The target is an Imm8 family immunity protein from Shewanella.

Target sequence: MRAELKNYFSPDFDIKTYWPENEKIFHFLLSLSIGPEGDETSNNFDVEIISFQSLECNSEDLVLGGNKIFLREYDIPLLISKIERYCNKCIGNSWDEIVNQLSRLGRFEYD

Starting minibinder: LLRLLRREYEEAKRLVREPDRKERFVNPYKRFRKYVKKMSGKQAERQIELFILQIRAFKKVVRRLNQ

Computed backbone of the complex, before any changes:
Amino acid sequence: MRAELKNYFSPDFDIKTYWPENEKIFHFLLSLSIGPEGDETSNNFDVEIISFQSLECNSEDLVLGGNKIFLREYDIPLLISKIERYCNKCIGNSWDEIVNQLSRLGRFEYD
Amino acid sequence: LLRLLRREYEEAKRLVREPDRKERFVNPYKRFRKYVKKMSGKQAERQIELFILQIRAFKKVVRRLNQ
Repeated sequence: MRAELKNYFSPDFDIKTYWPENEKIFHFLLSLSIGPEGDETSNNFDVEIISFQSLECNSEDLVLGGNKIFLREYDIPLLISKIERYCNKCIGNSWDEIVNQLSRLGRFEYD
Repeated sequence: LLRLLRREYEEAKRLVREPDRKERFVNPYKRFRKYVKKMSGKQAERQIELFILQIRAFKKVVRRLNQ
């Protein structure tokens, strides 16, 4: 059993057709639909996509790194390609086992 | 799809008036060309279509900023 990215979207904007005015400053939520390869079922995983410059502009002295992807420049094809590759490496005997691996990437919808 | 991608990219480059913005767009295109070579045919098609949409979104932003 192997994980497969089925779909993705952002509640913050239409990710397929959005381009920021500054490619080095962005911070948005990405919702991932991930399920077993060869099966139509999926679960949602949420991950923050944050640029290094957005992180530096944050006034907080401490930022916990869980459920975040740090990306230097806005590049959605690259981002999706890397997430797809991560999913393809998540292999297990059950979906629960795979969800545990995927939880390193993003917040599982039932957590 | 590659011919359309190249056409969209070249049009986007011609629209950019600011030197720094040209560099920011050129780098993602060069990276994409590297990664797409390693993809399967169907995966490559999906990625090319996605990048075309991103180039069109970039052109929209540049046109707004050129006003």

All structures and binding effects here are computed rather than measured, so they may be mistaken.

## Variant 1: L50D

Does L50D, in the binder's third helix, help or hurt?

Result: It hurts badly, according to the prediction. Leu50 rests against the target's Lys16, Ile76, Pro77 and Ile80. Aspartate keeps only Lys16, now with a salt bridge, and the binder's Gln54 also loses Pro77. The charge pair apparently cannot replace the hydrophobic packing.

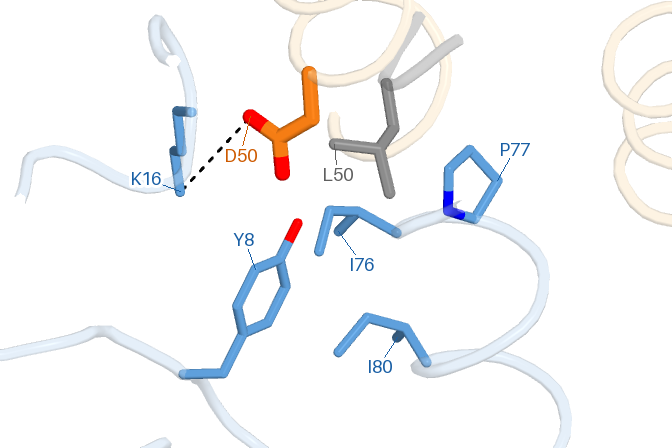
L50D near the target's Lys16, Ile76, Pro77 and Ile80, with the old side chain gray, the new one orange and target residues blue. Throughout, dashed lines are the polar contacts of just the one model drawn; some don't hold up in repeat predictions, and the text doesn't count them.

## Variant 2: L53H and A57S

What would you expect from L53H and A57S together?

Result: Expect much weaker binding. These third-helix residues face a target loop, Leu53 at Lys16 and Ala57 at Thr17, Tyr18 and Trp19. Both become more polar, which may spoil the packing, but the variant has no reliable placement and neither mutation can be singled out.

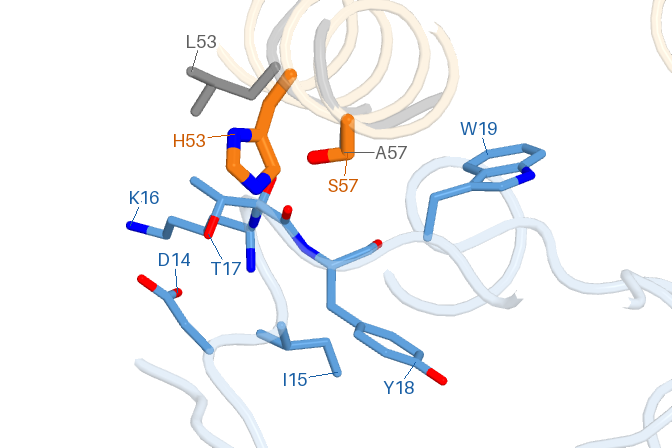
L53H and A57S overlaid on the earlier pose, beside target residues Lys16 to Trp19.

## Variant 3: V61P

Would ordering V61P give me a better binder?

Result: No, a far worse one is predicted. Val61 touches the target's Trp19 and Glu21, while the proline variant finds no convincing pose. Proline lacks the backbone NH needed for helical hydrogen bonding, so it probably distorts the third helix.

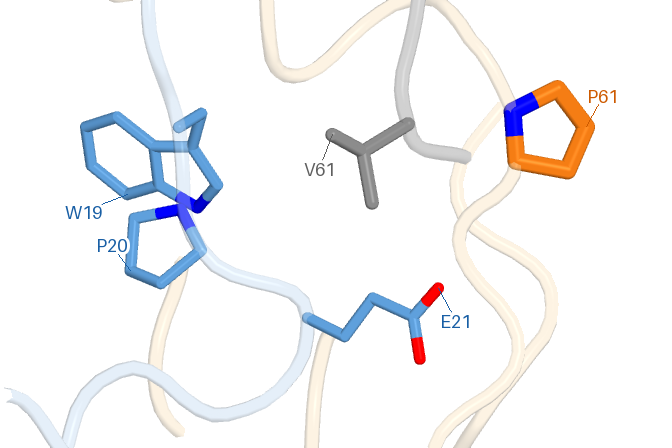
V61P overlaid on the earlier pose, near the target's Trp19, Pro20 and Glu21.

## Variant 4: Q47L and Q54D

Do Q47L and Q54D, both in the third helix, favor or disfavor binding?

Result: They strongly disfavor predicted binding. Gln47 only grazes the target, but Gln54 hydrogen bonds to the backbone of target Ile15 and Lys16 while nestling against Trp19, Ile76 and Pro77. Aspartate is shorter and has no side-chain hydrogen to donate. That is a plausible cause, though both residues change and the new pose is uncertain.

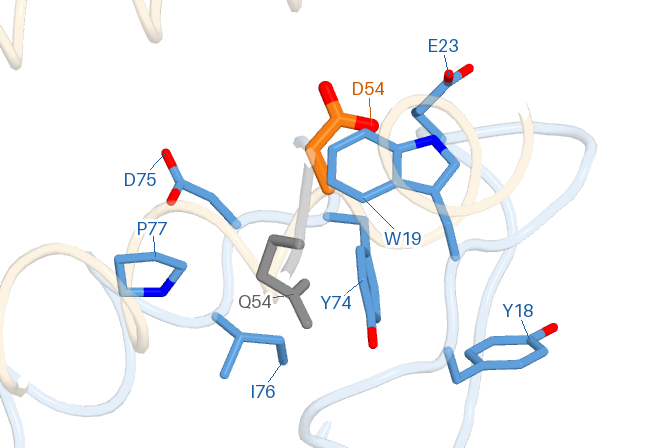
Q54D overlaid on the earlier pose, among the target's Trp19, Ile76 and Pro77.

## Variant 5: Q54Y and A57W

Do Q54Y and A57W undermine what the best design so far does well?

Result: Yes, severely, in the model. Gln54 and Ala57 both lie against the target loop carrying Trp19. Two large rings may simply not fit there, although no dependable pose emerges to show a clash.

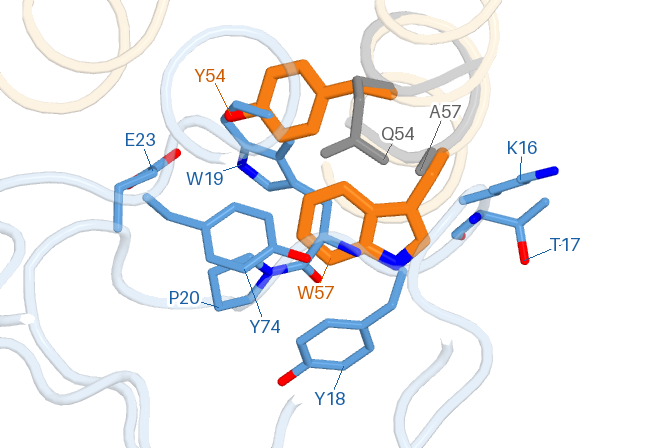
Q54Y and A57W overlaid on the earlier pose, beside target residues Lys16 to Pro20.

## Variant 6: Y35R

Does Y35R, in the second helix, help or hurt?

Result: It is predicted to help, and becomes the best design so far. Arginine lies against the target's Leu78 as tyrosine did, so a ring seems unnecessary. Elsewhere, the binder's Gln47 gains contact with Pro77, while Arg31 loses its salt bridge to Asp75 and Leu50 loses Lys16. These mixed changes do not clearly explain the gain.

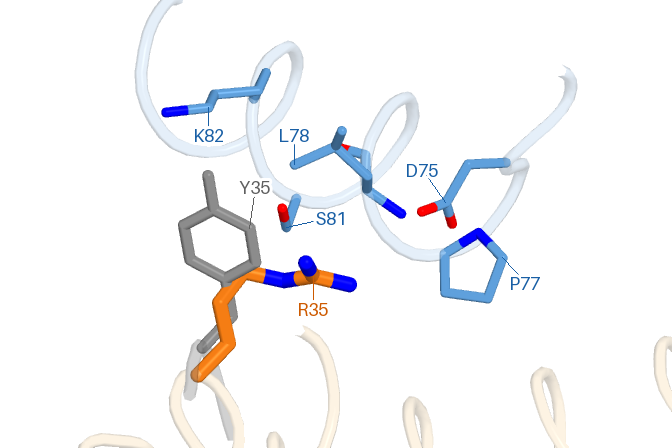
Y35R near the target's Asp75, Pro77 and Leu78.

## Variant 7: R24H and Q47I

What would you expect on adding R24H and Q47I to the Y35R design?

Result: Expect a large drop in binding. Arg24, in the second helix, forms a salt bridge with the target's Glu23, and Gln47 now hydrogen bonds to the backbone of Pro77. Mostly neutral histidine and nonpolar isoleucine are poorly suited to those jobs. The pose is unresolved, and either mutation could be responsible.

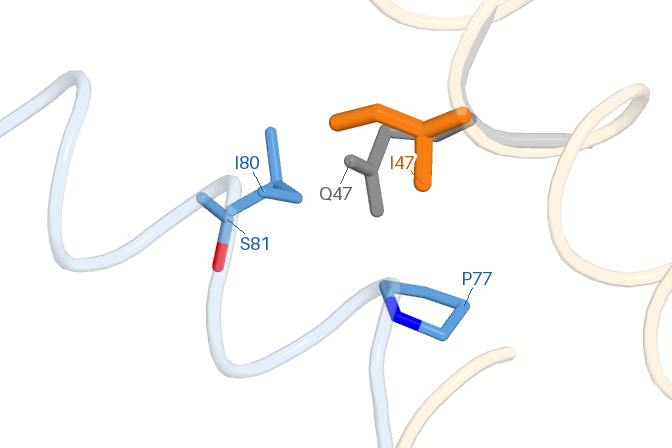
Q47I overlaid on the earlier pose, near the target's Pro77, Ile80 and Ser81.

## Variant 8: A57E

Would ordering A57E give me a better binder?

Result: No, the prediction is much worse. Ala57 sits against the target's Thr17 and Tyr18, whereas glutamate touches Lys16 in a shifted pose. The binder's Phe25 and Pro28 pick up Trp19, but Arg21 and Arg24 lose their salt bridges to Glu23. A long, charged side chain seems hard to accommodate here.

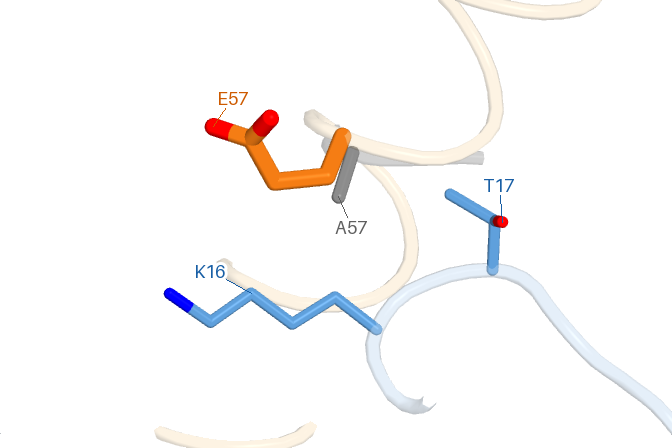
A57E by the target's Lys16 and Thr17, with the old binder overlaid on the new pose.

## Variant 9: Q54M

Does Q54M favor or disfavor binding?

Result: It heavily disfavors binding in the model. Methionine is close to glutamine in size and still touches the target's Trp19, Ile76 and Pro77, along with Lys16. However, the hydrogen bonds to the Ile15 and Lys16 backbone are gone, suggesting that filling this space is not enough.

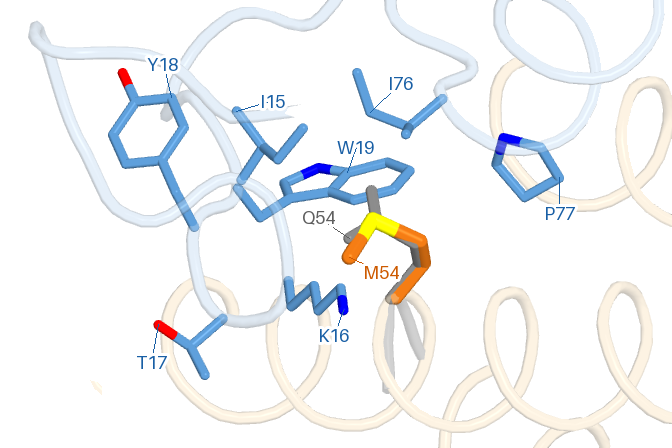
Q54M among the target's Ile15, Lys16, Trp19, Ile76 and Pro77.

## Variant 10: R21G and V61Y

Do R21G and V61Y undermine the best design so far?

Result: Yes, the predicted loss is large. Arg21, in the second helix, hydrogen bonds to the backbone of target Glu21 and pairs with Glu23, and a glycine side chain can do neither. Tyrosine also adds bulk where Val61 meets Trp19. With no trustworthy pose, the two effects cannot be separated.

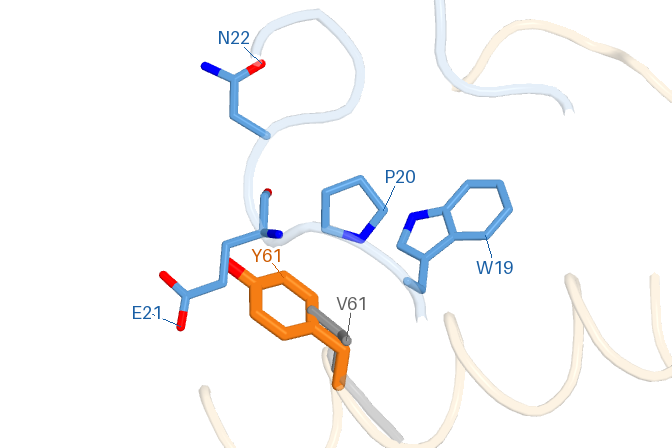
V61Y overlaid on the earlier pose, near target residues Trp19 to Asn22.

## Variant 11: R24K

Does R24K help or hurt?

Result: Neither, as predicted binding is about the same, and Arg24 stays. Arginine pairs with the target's Glu23 and touches the target's Lys24. The new lysine loses that salt bridge and sits near the like charge of target Lys24, so this particular bridge appears dispensable.

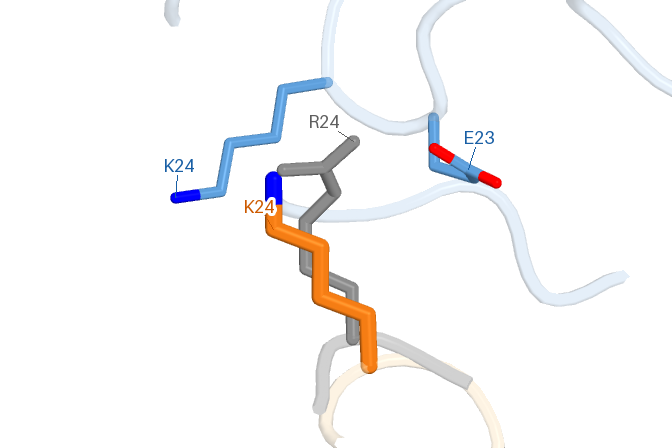
R24K beside the target's Glu23 and Lys24.

## Variant 12: R64N

What would you expect from R64N, near the end of the third helix?

Result: Expect far weaker binding. Arg64 lies along the target's Glu21 and forms a salt bridge with it. Short, neutral asparagine makes no lasting contact and the binder shifts, so the arginine may help hold this end in place.

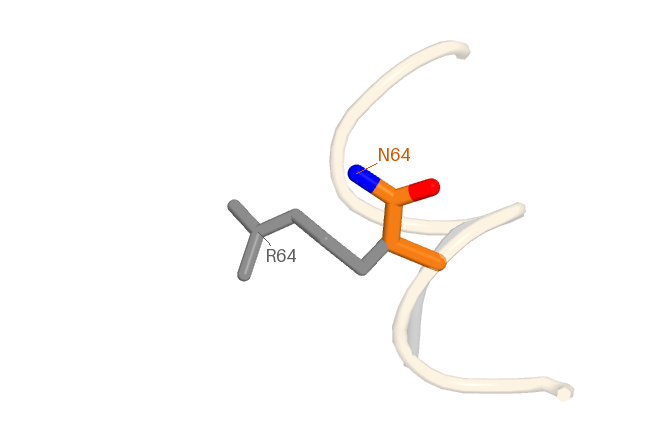
R64N with the old binder overlaid on the new pose, and no target residue close enough to draw.

## Variant 13: L50I

Would ordering L50I give me a better binder?

Result: No, it is predicted to be far worse. Isoleucine touches the target's Ile76 and Pro77 just as leucine does, but the binder's Gln54 loses its hydrogen bond to the Lys16 backbone. New salt bridges from Arg31 to the target's Glu73 and Asp75 do not rescue it. Branching closer to the backbone may disturb the fit around Gln54.

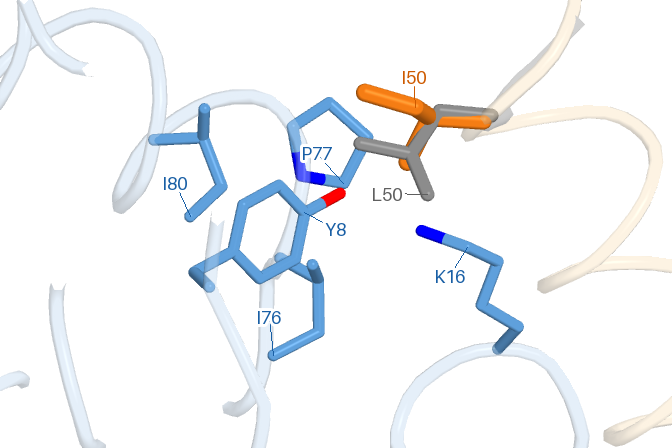
L50I near the target's Lys16, Ile76, Pro77 and Ile80.

## Variant 14: F58I

Does F58I, in the third helix, favor or disfavor binding?

Result: It greatly disfavors computed binding. Both side chains touch the target's Trp19, but isoleucine offers no broad aromatic face. Nearby polar contacts also rearrange: the binder's Arg21 loses Glu21 and Glu23, while its Arg24 takes up the Glu21 backbone. The ring may help position this whole region.

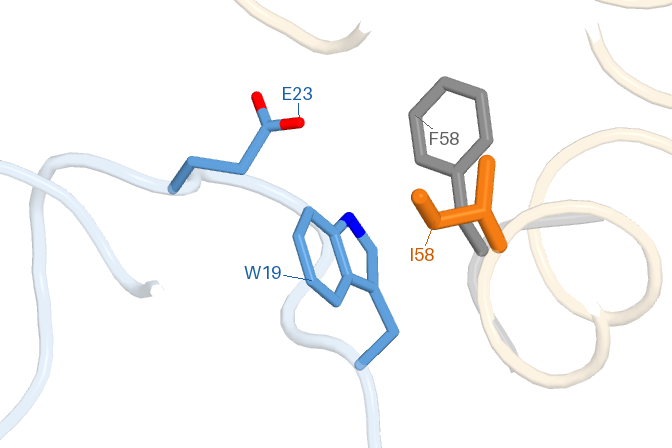
F58I beside the target's Trp19 and Glu23.

## Variant 15: F51L and R64Y

Do F51L and R64Y undermine the best design so far?

Result: Yes, modelled binding falls sharply. Phe51, in the third helix, rests on the target's Pro77, and Arg64 pairs with Glu21. The variant gives up a ring at one site and a charge at the other, and has no clear pose. Losing Arg64 was already costly, so this says little about Leu51 alone.

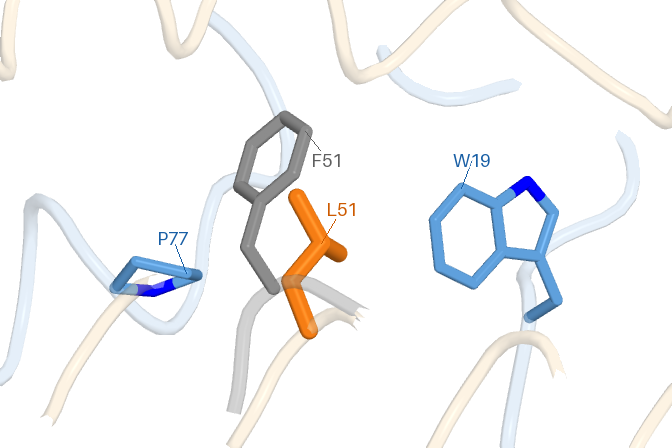
F51L near the target's Trp19 and Pro77.

## Variant 16: Q54Y

Does Q54Y on its own help or hurt?

Result: It is predicted to hurt a great deal. Even with Ala57 intact, the binder cannot be placed reliably. Tyrosine probably crowds the space between the target's Trp19 and Ile76 and cannot reproduce glutamine's hydrogen bonds to Ile15 and Lys16.

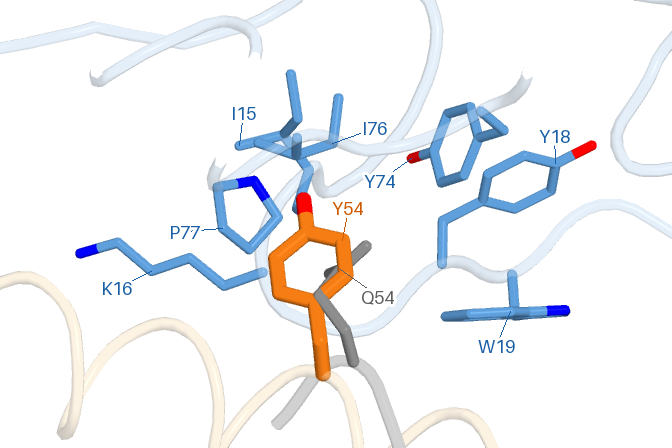
Q54Y among the target's Ile15, Lys16, Trp19, Ile76 and Pro77.

## Variant 17: Q54H and L65M

What would you expect from Q54H with L65M?

Result: Expect much poorer binding. Leu65, at the end of the third helix, only brushes the target's Glu21, so suspicion falls on losing Gln54. Histidine can hydrogen bond, but its rigid ring may miss the target backbone. No credible pose is available to check this.

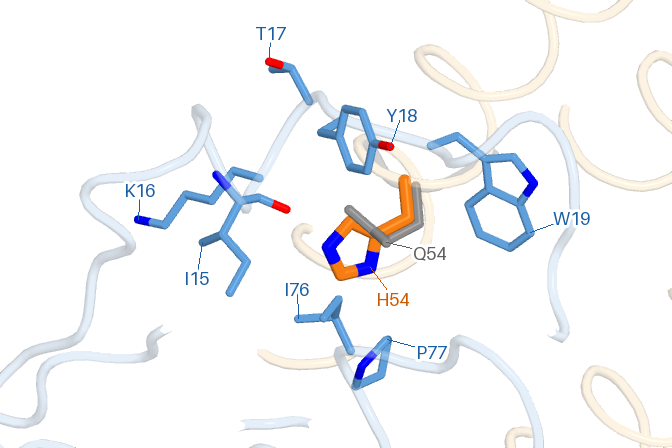
Q54H overlaid on the earlier pose, near the target's Ile15, Lys16 and Trp19.

## Variant 18: L53Y

Would ordering L53Y give me a better binder?

Result: No, a worse one is predicted. Tyrosine keeps leucine's contact with the target's Lys16, but the neighboring Gln54 loses its hydrogen bond to that residue's backbone. The larger ring may nudge the loop and helix out of alignment.

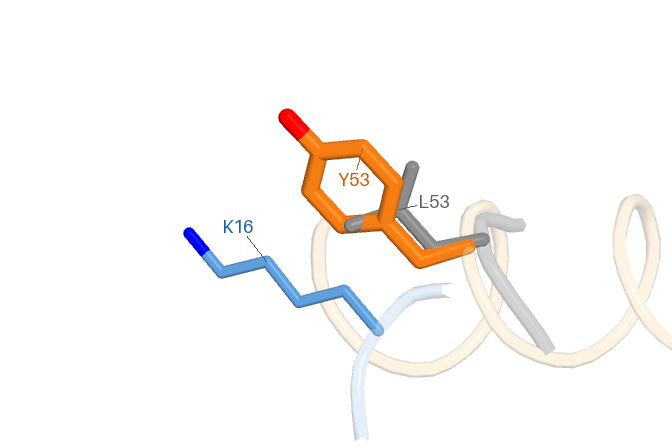
L53Y beside the target's Lys16.

## Variant 19: D20E and P28K

Do D20E and P28K, both in the second helix, favor or disfavor binding?

Result: They strongly favor predicted binding, and both are kept. Pro28 only skims the target's Glu73 and Asp75, whereas Lys28 lies against Trp19 and Asp75 and forms salt bridges with Glu23 and Glu73. The binder's Leu50 also regains Lys16. Lysine suits this acidic patch, and removing proline may steady the helix. Neither residue at position 20 holds a target contact, so P28K is the likelier cause, but it is not tested alone.

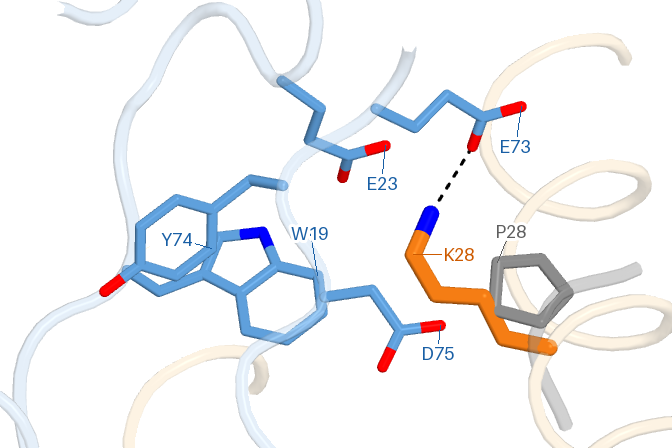
P28K among the target's Trp19, Glu23, Glu73 and Asp75.

## What the predictions favor

The best design overall carries D20E, P28K and Y35R. It has a confidently modelled interface and is predicted to bind far better than the starting design.

Final sequence: LLRLLRREYEEAKRLVREPERKERFVNKYKRFRKRVKKMSGKQAERQIELFILQIRAFKKVVRRLNQ

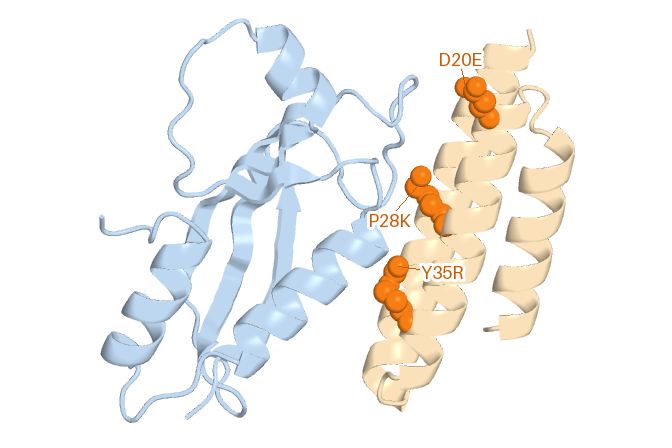
The final complex, with the target pale blue, the binder pale orange and side chains that differ from the start as orange spheres.

The predictions favor a closely fitted third helix built around Gln54, whose amide reaches the backbone of the target's Ile15 and Lys16. Every variant that replaces it fares far worse. Around it, they favor leucine at binder positions 50 and 53, a small Ala57 against the loop, and aromatic Phe58 with compact Val61 at the target's Trp19. The binder's Phe32 and Phe51 cover Pro77, though neither is tested alone.

Along the second helix, they favor long, positive side chains: Arg21 and Lys28 toward the target's acidic residues, Arg35 over Leu78, and arginine or lysine at position 24. Arg64 also seems worth keeping, although its salt bridge to Glu21 is not among the final design's modelled contacts.

The changes to avoid are acidic residues at binder positions 50 and 57, proline at 61, and large rings at 53 or 54. Even conservative swaps nearby are risky if they cost Gln54 a hydrogen bond.